The target was a DUF3846 domain-containing protein from Bacillaceae. Its binding site combined a helix, strands and neighbouring loops, and mixed hydrophobic side chains with acidic ones.

Target sequence: MSTISVLMVEPSKRPSIISIENDLSTFENIVNGPLDMQPFFRSPYKIVCNVDNGYELTYGKRKPKESFFIVKHDGDFRSIDRTEAEEVRDHLKEKMKKWK

The binder was a 126-residue nanobody (VHH), numbered sequentially here rather than by an antibody scheme.

Starting sequence: QVQLVESGGGLVQAGGSLRLSCAASGRTSSTYAMGWFRQAPGKEREIVGAILLDIGMAYYADSVRGRVTISRDYAQNTVYLQMNSLKPEDTAVYYCAANLKRRRRGYYKPEAYDYWGQGTQVTVSS

Here is the predicted structure of the unmutated complex.
């Protein structure tokens, strides 16, 4: 079974790099619903989230109530490796500062 | 704004295979998911599966899991439903459906879809 490393963002937890199975059911279980995907930072980084949370992650002022994660996607989902993880995490922190 | 045309239906013996096609035209760049649904006589329309176009992953209903595959020809705006190991209970009219990114509310239910094809008949004989 294929796994990938993602930057996981869970409610009430600090974001962390974790390995997850690279399949639809795993992704839907994590975000608790049907998937949405939107740009993050720069190509090829993407946010994978619940379809109901996509607008809030882009334009909202509030901390999302469901988990989401950051991953690379350019045709396929790919891991965020350790050499890039800190920069991605720093950009996420800037985005999170806008949440109440 | 999006037109969908299904093709590939027909009569097939149990255990056989069919590939259905759904050609999309119009303003297809705004589409979130394309779904395949079916309706047997006297039954409600039910999902067979769906593909999330930008994400590139597909969902399959339990009743067909392991026997169907949804694929996409990005260049030709066409989605395919490959059905294998067909059973008489797969007999139904098969519909292709699409929803818009701005109105998406998932992809499991017919109510989530904005555009529908006219359907193509699949008949599986024993």
């Amino acid at each position: 079974m294929s796994t990938i490393s993602v930057l996981m963002v869970e409610p009430s937890k600090r974001p962390s790099i974790i390995s997850i199975e690279n399949d639809l059911s795993t992704f839907e279980n994590i975000v608790n619903g049907p998937l949405d995907m939107q740009p993050f930072f720069r190509s090829p980084y993407k946010i994978v989230c619940n379809v109901d949370n996509g607008y809030e992650l882009t334009y909202g002022k509030r901390k999302p109530k469901e988990s989401f994660f950051i991953v690379k996607h350019d045709g396929d989902f790919r891991s965020i490796d350790r050499t890039e993880a800190e920069e991605v995490r720093d950009h996420l922190k800037e985005k999170m500062k806008k949440w109440k | 704004q999006v037109q969908l045309v299904e093709s590939g239906g027909g009569l097939v013996q149990a255990g056989g295979s069919l590939r259905l096609s759904c050609a999309a035209s119009g303003r297809t760049s705004s589409t979130y998911a394309m779904g395949w649904f079916r309706q047997a006589p006297g039954k409600e329309r039910e999902i067979v599966g769906a593909i999330l176009l930008d994400i590139g992953m597909a969902y399959y209903a339990d009743s067909v899991r392991g026997r169907v595959t949804i694929s996409r020809d990005y260049a030709q705006n066409t989605v395919y439903l490959q059905m294998n190991s067909l059973k008489p209970e797969d007999t139904a009219v098969y519909y292709c459906a699409a929803n818009l990114k701005r109105r998406r509310r998932g992809y499991y239910k017919p109510e989530a879809y904005d555009y529908w094809g006219q359907g193509t008949q699949v008949t599986v004989s024993s």

All structures and outcomes below came from computer predictions, and none was measured in an assay.

At the start, all three binder loops reached the target. CDR1 met the strand at target L35, CDR2 lay against hydrophobic residues including target L24, F27 and F77, and CDR3 made polar contacts with target E28 and D36. Each design was compared with the parent sequence, meaning the best one found up to that point.

The first design carried L52F in CDR2, where the leucine only grazed target L35. The prediction flagged a large loss of affinity. No reliable binding pose emerged, so there were no new contacts to inspect. The rigid phenyl ring may have needed more room than this position offered.

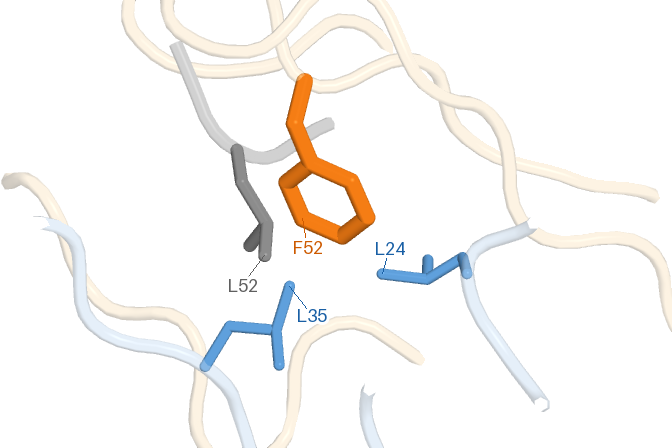
L52F is shown near target L24 and L35, with the old side chain in gray, the new one in orange and target residues in blue. Each close-up shows one of several predicted models, with close polar atoms joined by dashes; only those that persist from model to model count as bonds in the text.

Y107H replaced a CDR3 tyrosine that hydrogen-bonded to target E28 and rested against target P34. This substitution was expected to leave affinity about intact. The histidine touched both residues only lightly, while binder Y59 settled against target L24. A smaller aromatic ring apparently sufficed, which suggested that the hydrogen bond was dispensable. The parent sequence kept its tyrosine.

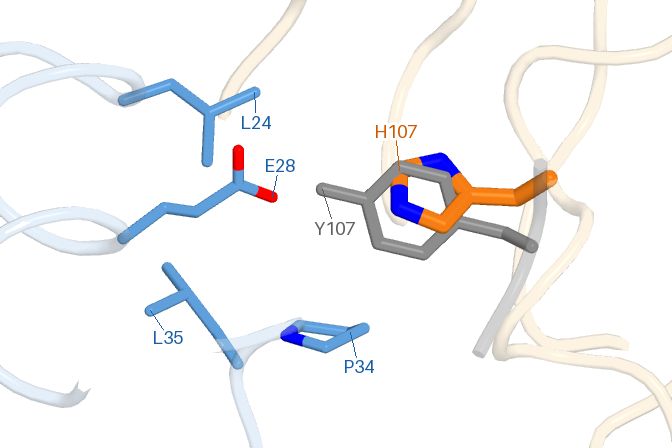
Y107H is shown with target L24, E28, P34 and L35.

Y107N put a small amide in place of the same tyrosine beside target E28 and P34. Relative to the parent sequence, it greatly weakened the predicted association. The complex could not be modelled with confidence. Asparagine can donate hydrogen bonds but is short and has no ring, so the contrast with histidine pointed to a need for reach and a flat packing surface.

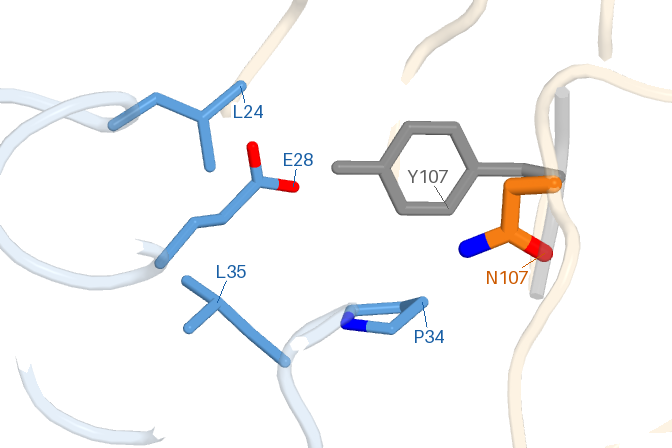
Y107N, overlaid on the pose of the parent sequence, is shown with target L24, E28, P34 and L35.

I55P changed a CDR2 isoleucine that packed against target L35, D36, M37 and F77 and formed a backbone hydrogen bond with target H73. As a result, computed affinity fell sharply, and the binder found no dependable position. Proline restricts the backbone, lacks an amide hydrogen and covers less surface, any of which could have disturbed this closely fitted residue.

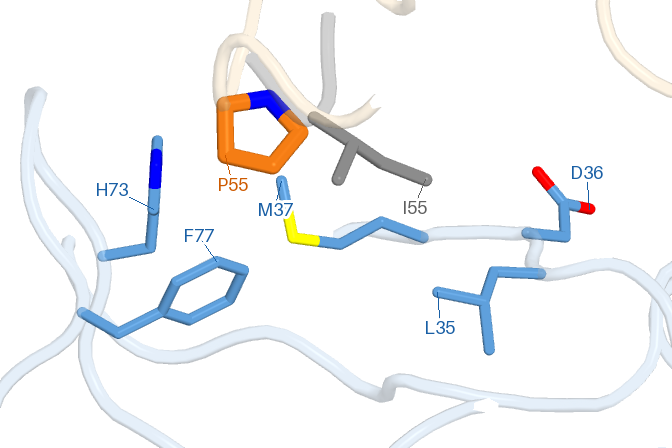
I55P is shown with target L35, D36, M37, H73 and F77.

I55E placed a carboxylate at that position, where isoleucine had lain among target L35, M37 and F77. It too was flagged for a large predicted loss of affinity, with no trustworthy pose. Burying a charge in a hydrophobic patch is costly, and the nearby target D36 may have added repulsion.

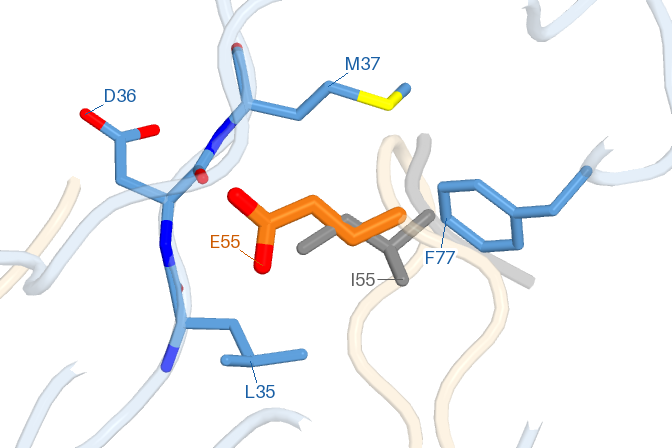
I55E, overlaid on the pose of the parent sequence, is shown with target L35, D36, M37 and F77.

M57F exchanged the CDR2 methionine that nestled against target D23, L24, F27 and F77. The substitution was expected to lower affinity severely, and it left the binding arrangement unresolved. Both side chains are hydrophobic, so shape was the likelier problem: methionine can bend into a recess that a flat ring cannot enter.

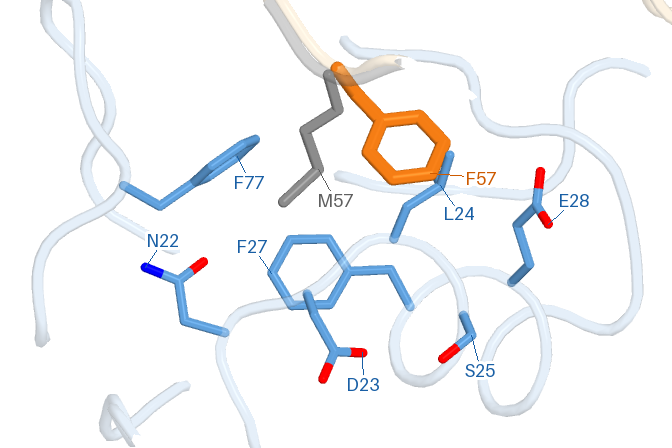
M57F, overlaid on the pose of the parent sequence, is shown with target D23, L24, F27, F77 and their neighbours.

M57Y offered a hydroxyl-bearing ring in place of the methionine between target D23, L24, F27 and F77. Compared with the parent sequence, the modelled association was much weaker. Again no credible complex formed. The hydroxyl did not rescue the ring, consistent with a limit on shape.

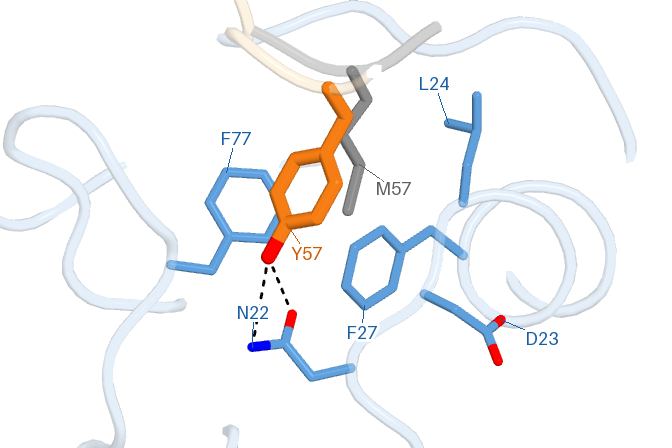
M57Y is shown with target N22, D23, L24, F27 and F77.

Y108K replaced another CDR3 tyrosine that hydrogen-bonded to target E28. With this substitution, predicted affinity increased. The lysine made no persistent contact with the target in this model, so direct contacts did not explain the gain, although a positive charge near an acidic surface may have helped. This design became the parent sequence.

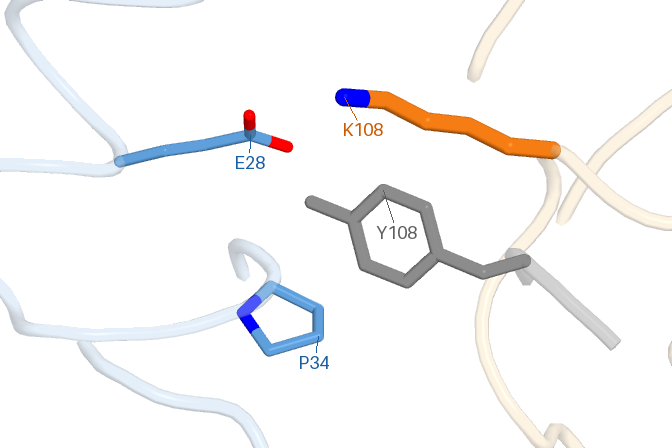
Y108K is shown with target E28 and P34.

D54I changed a CDR2 aspartate that lightly touched target M37 and H73. The prediction flagged a loss of affinity. The isoleucine merely brushed target L35, D36 and M37, while binder I55 gained packing against target M37 but lost its backbone hydrogen bond to target H73. The aspartate may have helped hold the loop in the shape that this bond required, and it was retained.

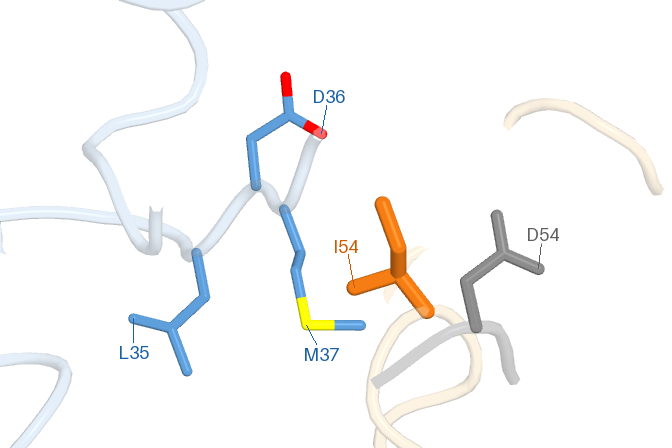
D54I is shown with target L35, D36 and M37.

G106D added a side chain at a CDR3 glycine that had no stable contact with the target. It was expected to raise affinity. The aspartate made no such contact either, but binder R105 now formed a salt bridge with target D36 and took over the packing against target V51 from binder R104. The benefit was probably indirect, since replacing a flexible glycine can change how a loop presents its other side chains. G106D joined Y108K in the parent sequence.

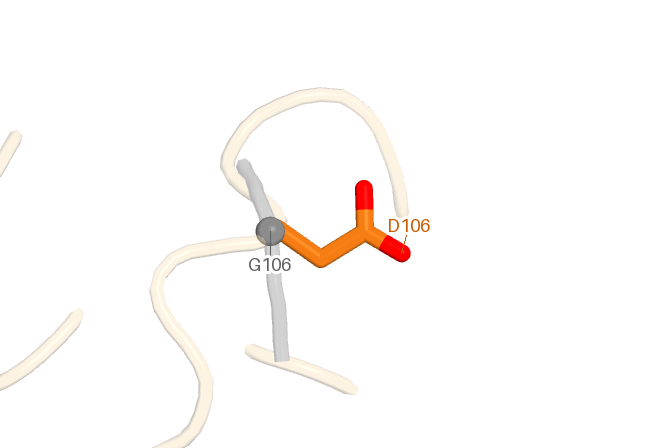
G106D is shown with no target residue close enough to be drawn.

Y59L replaced a CDR2 tyrosine that just reached target L24. Relative to the parent sequence, it greatly weakened the computed association. The leucine did pack against target L24, but the binder shifted and its R105 lost hold of target D36 and V51. A closer local contact seemed to have come at the expense of the fit elsewhere.

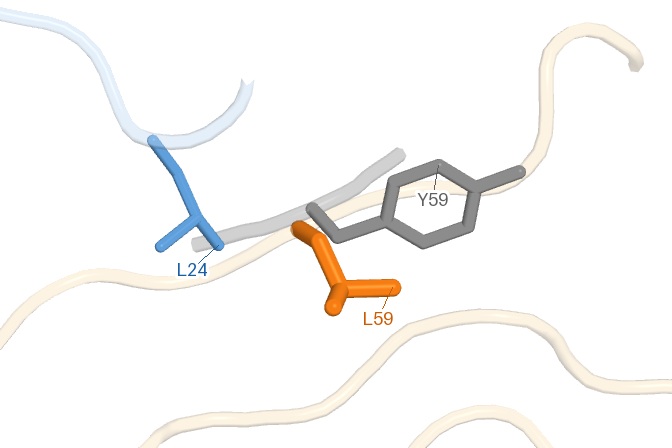
Y59L is shown with target L24.

L52W enlarged the CDR2 leucine, which by now packed against target L24. As a result, predicted affinity dropped steeply, and the binder could not be placed reliably. Together with L52F, this suggested that the position had room for a leucine but not for an aromatic ring.

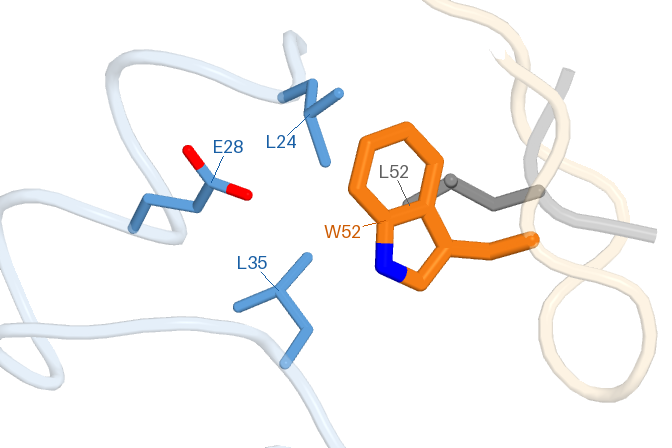
L52W is shown with target L24, E28 and L35.

R105Y replaced the CDR3 arginine that paired with target D36 and lay against target V51. The prediction flagged essentially no change in affinity. The tyrosine gave up the salt bridge but packed against target P34 and V51, so the added surface contact may have offset the lost charge pair. The parent sequence kept its arginine.

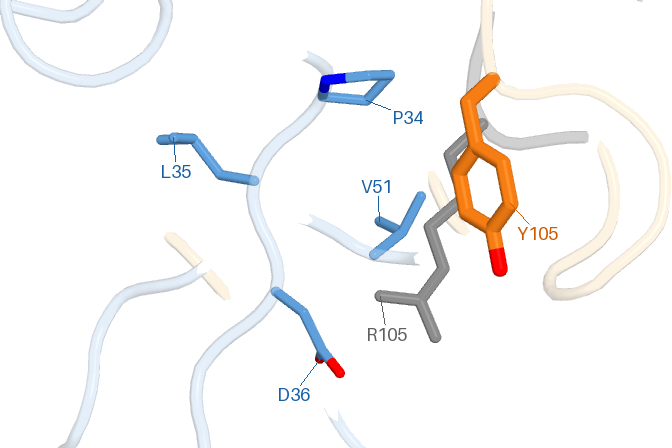
R105Y is shown with target P34, L35, D36 and V51.

Y32A truncated the CDR1 tyrosine that hydrogen-bonded to the backbone of target L35. This was expected to lower affinity greatly. The alanine made no lasting contact, and binder R105 let go of target D36 and V51. New salt bridges, from binder R104 to target D36 and from binder K108 to target E28, did not compensate. The tyrosine probably anchored the binder against the target strand.

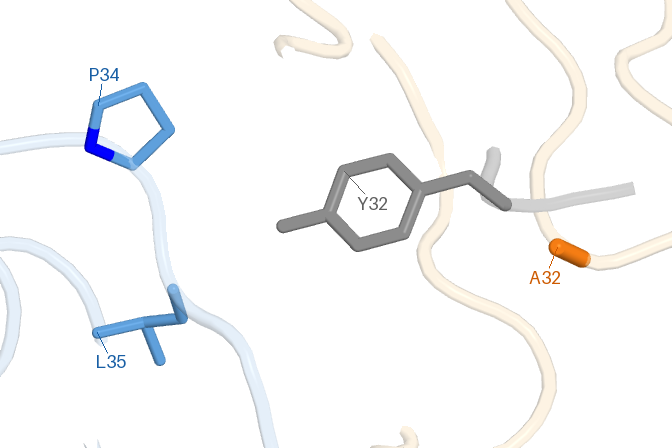
Y32A is shown with target P34 and L35.

G56N introduced an amide at a CDR2 glycine that had made no consistent contact with the target. Relative to the parent sequence, it strengthened the predicted association. The asparagine hydrogen-bonded to target D76 and to the backbone of target G75. In CDR3, binder R104 took over from R105 at target D36 and V51, forming a salt bridge with the former and both packing and a backbone hydrogen bond with the latter. Asparagine tolerates many of the backbone shapes that glycine adopts, so it probably added bonds without straining the loop, though the CDR3 rearrangement may also have contributed. G56N was carried forward.

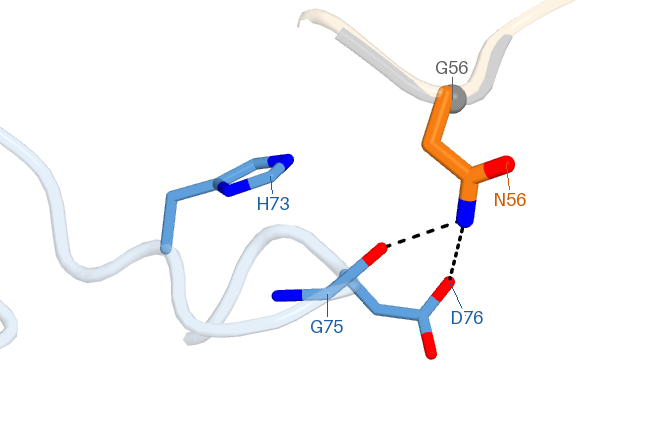
G56N is shown with target H73, G75 and D76.

R105M replaced the CDR3 arginine that, in the new parent sequence, formed a salt bridge with target D52. With this substitution, computed affinity decreased. The methionine only skimmed target V51, and binder R104 lost its hydrogen bond to that residue's backbone. Unlike tyrosine earlier, methionine seemed to offer little packing in return for the charge, although the two were tested in different parent sequences.

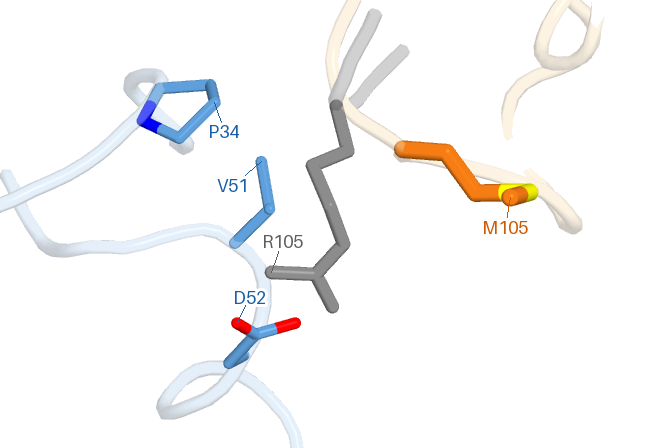
R105M is shown with target P34, V51 and D52.

R104K changed the CDR3 arginine that packed against target D36 and V51, formed a salt bridge with D36 and hydrogen-bonded to the V51 backbone. The prediction flagged a loss of affinity. The lysine held no steady contact, and binder R105 lost its salt bridge with target D52. Charge alone was apparently insufficient, perhaps because arginine's longer reach and broad guanidinium group let it serve several partners at once.

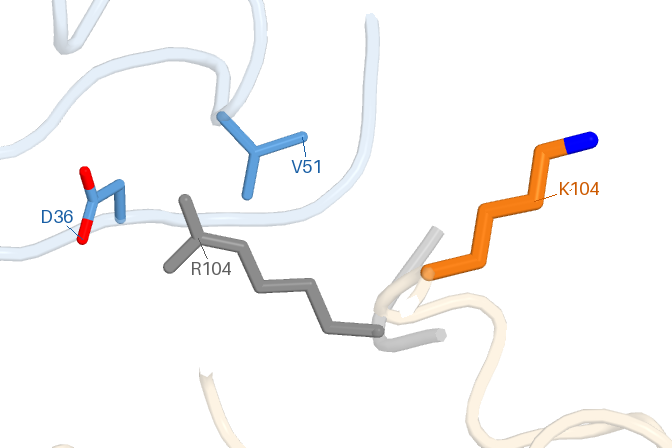
R104K is shown with target D36 and V51.

I55K put a positive charge in place of the CDR2 isoleucine, which now packed against target L35 and F77 and kept its backbone bond to target H73. It was expected to lower affinity drastically, and it yielded no convincing pose. Since both charges and proline had fared badly, the position seemed to need hydrophobic bulk on an ordinary backbone.

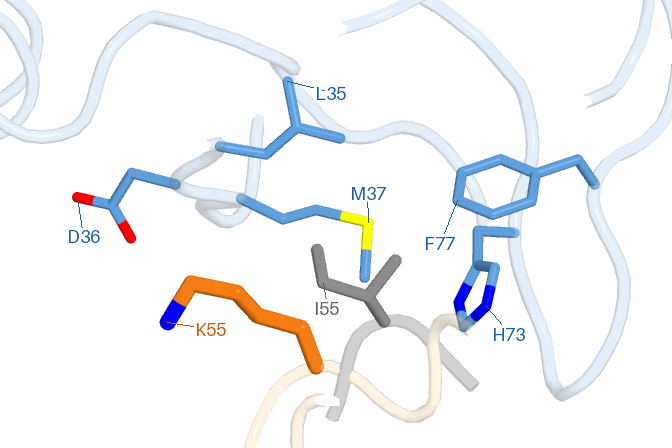
I55K is shown with target L35, D36, M37, H73 and F77.

M57W placed the largest aromatic side chain where the CDR2 methionine still met target D23, L24, F27 and F77. Relative to the parent sequence, the modelled association was far weaker, and the binder's placement was uncertain. The shared result for phenylalanine, tyrosine and tryptophan supported the idea of a recess suited to a slender, flexible chain.

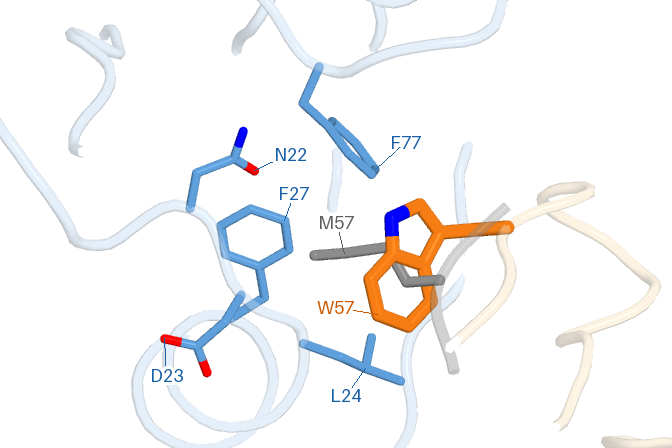
M57W is shown with target N22, D23, L24, F27 and F77.

The best design overall was G56N/G106D/Y108K. It was predicted to bind far better than the starting nanobody, and its interface was modelled with confidence. In this complex, binder K108 formed a salt bridge with target E28, a contact not seen when the lysine was first introduced.

Final sequence: QVQLVESGGGLVQAGGSLRLSCAASGRTSSTYAMGWFRQAPGKEREIVGAILLDINMAYYADSVRGRVTISRDYAQNTVYLQMNSLKPEDTAVYYCAANLKRRRRDYKKPEAYDYWGQGTQVTVSS

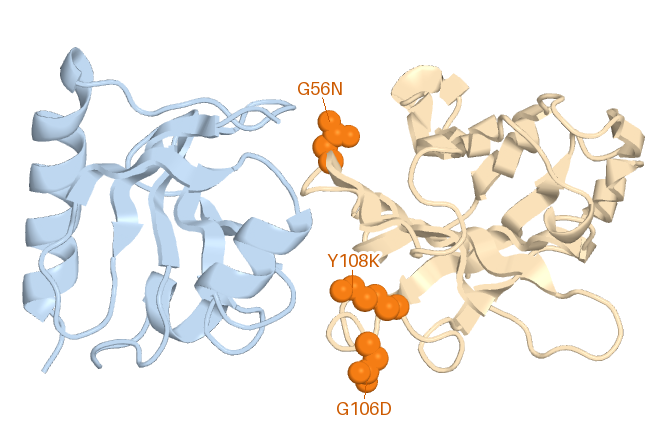
The whole final complex is shown with the target in pale blue, the binder in pale orange and the side chains that differ from the start as orange spheres.

Taken together, the predictions favored a closely fitted hydrophobic centre in CDR2. Binder I55 supplied a branched aliphatic side chain against target L35 and F77, M57 a flexible one beside target L24 and F27, and L52 a compact one against target L24. Around this centre, they favored tyrosine at binder position 32 for the backbone of target L35, and asparagine at 56 for target G75 and D76. Binder D54 and Y59 were best left in place despite their light contacts.

In CDR3, the predictions favored positive side chains facing the target's acids: arginine specifically at binder position 104 for target D36, arginine at 105 for target D52, and lysine at 108 for target E28. Tyrosine was tolerated at 105 in an earlier parent sequence. Binder position 107 suited a ring, either tyrosine or histidine, near target E28 and P34, and aspartate at 106 appeared to help indirectly. The substitutions to avoid, by these predictions, were aromatic rings at binder positions 52 and 57, charge or proline at 55, hydrophobic replacements such as D54I, Y59L and R105M, and shorter side chains such as those of Y32A, R104K and Y107N.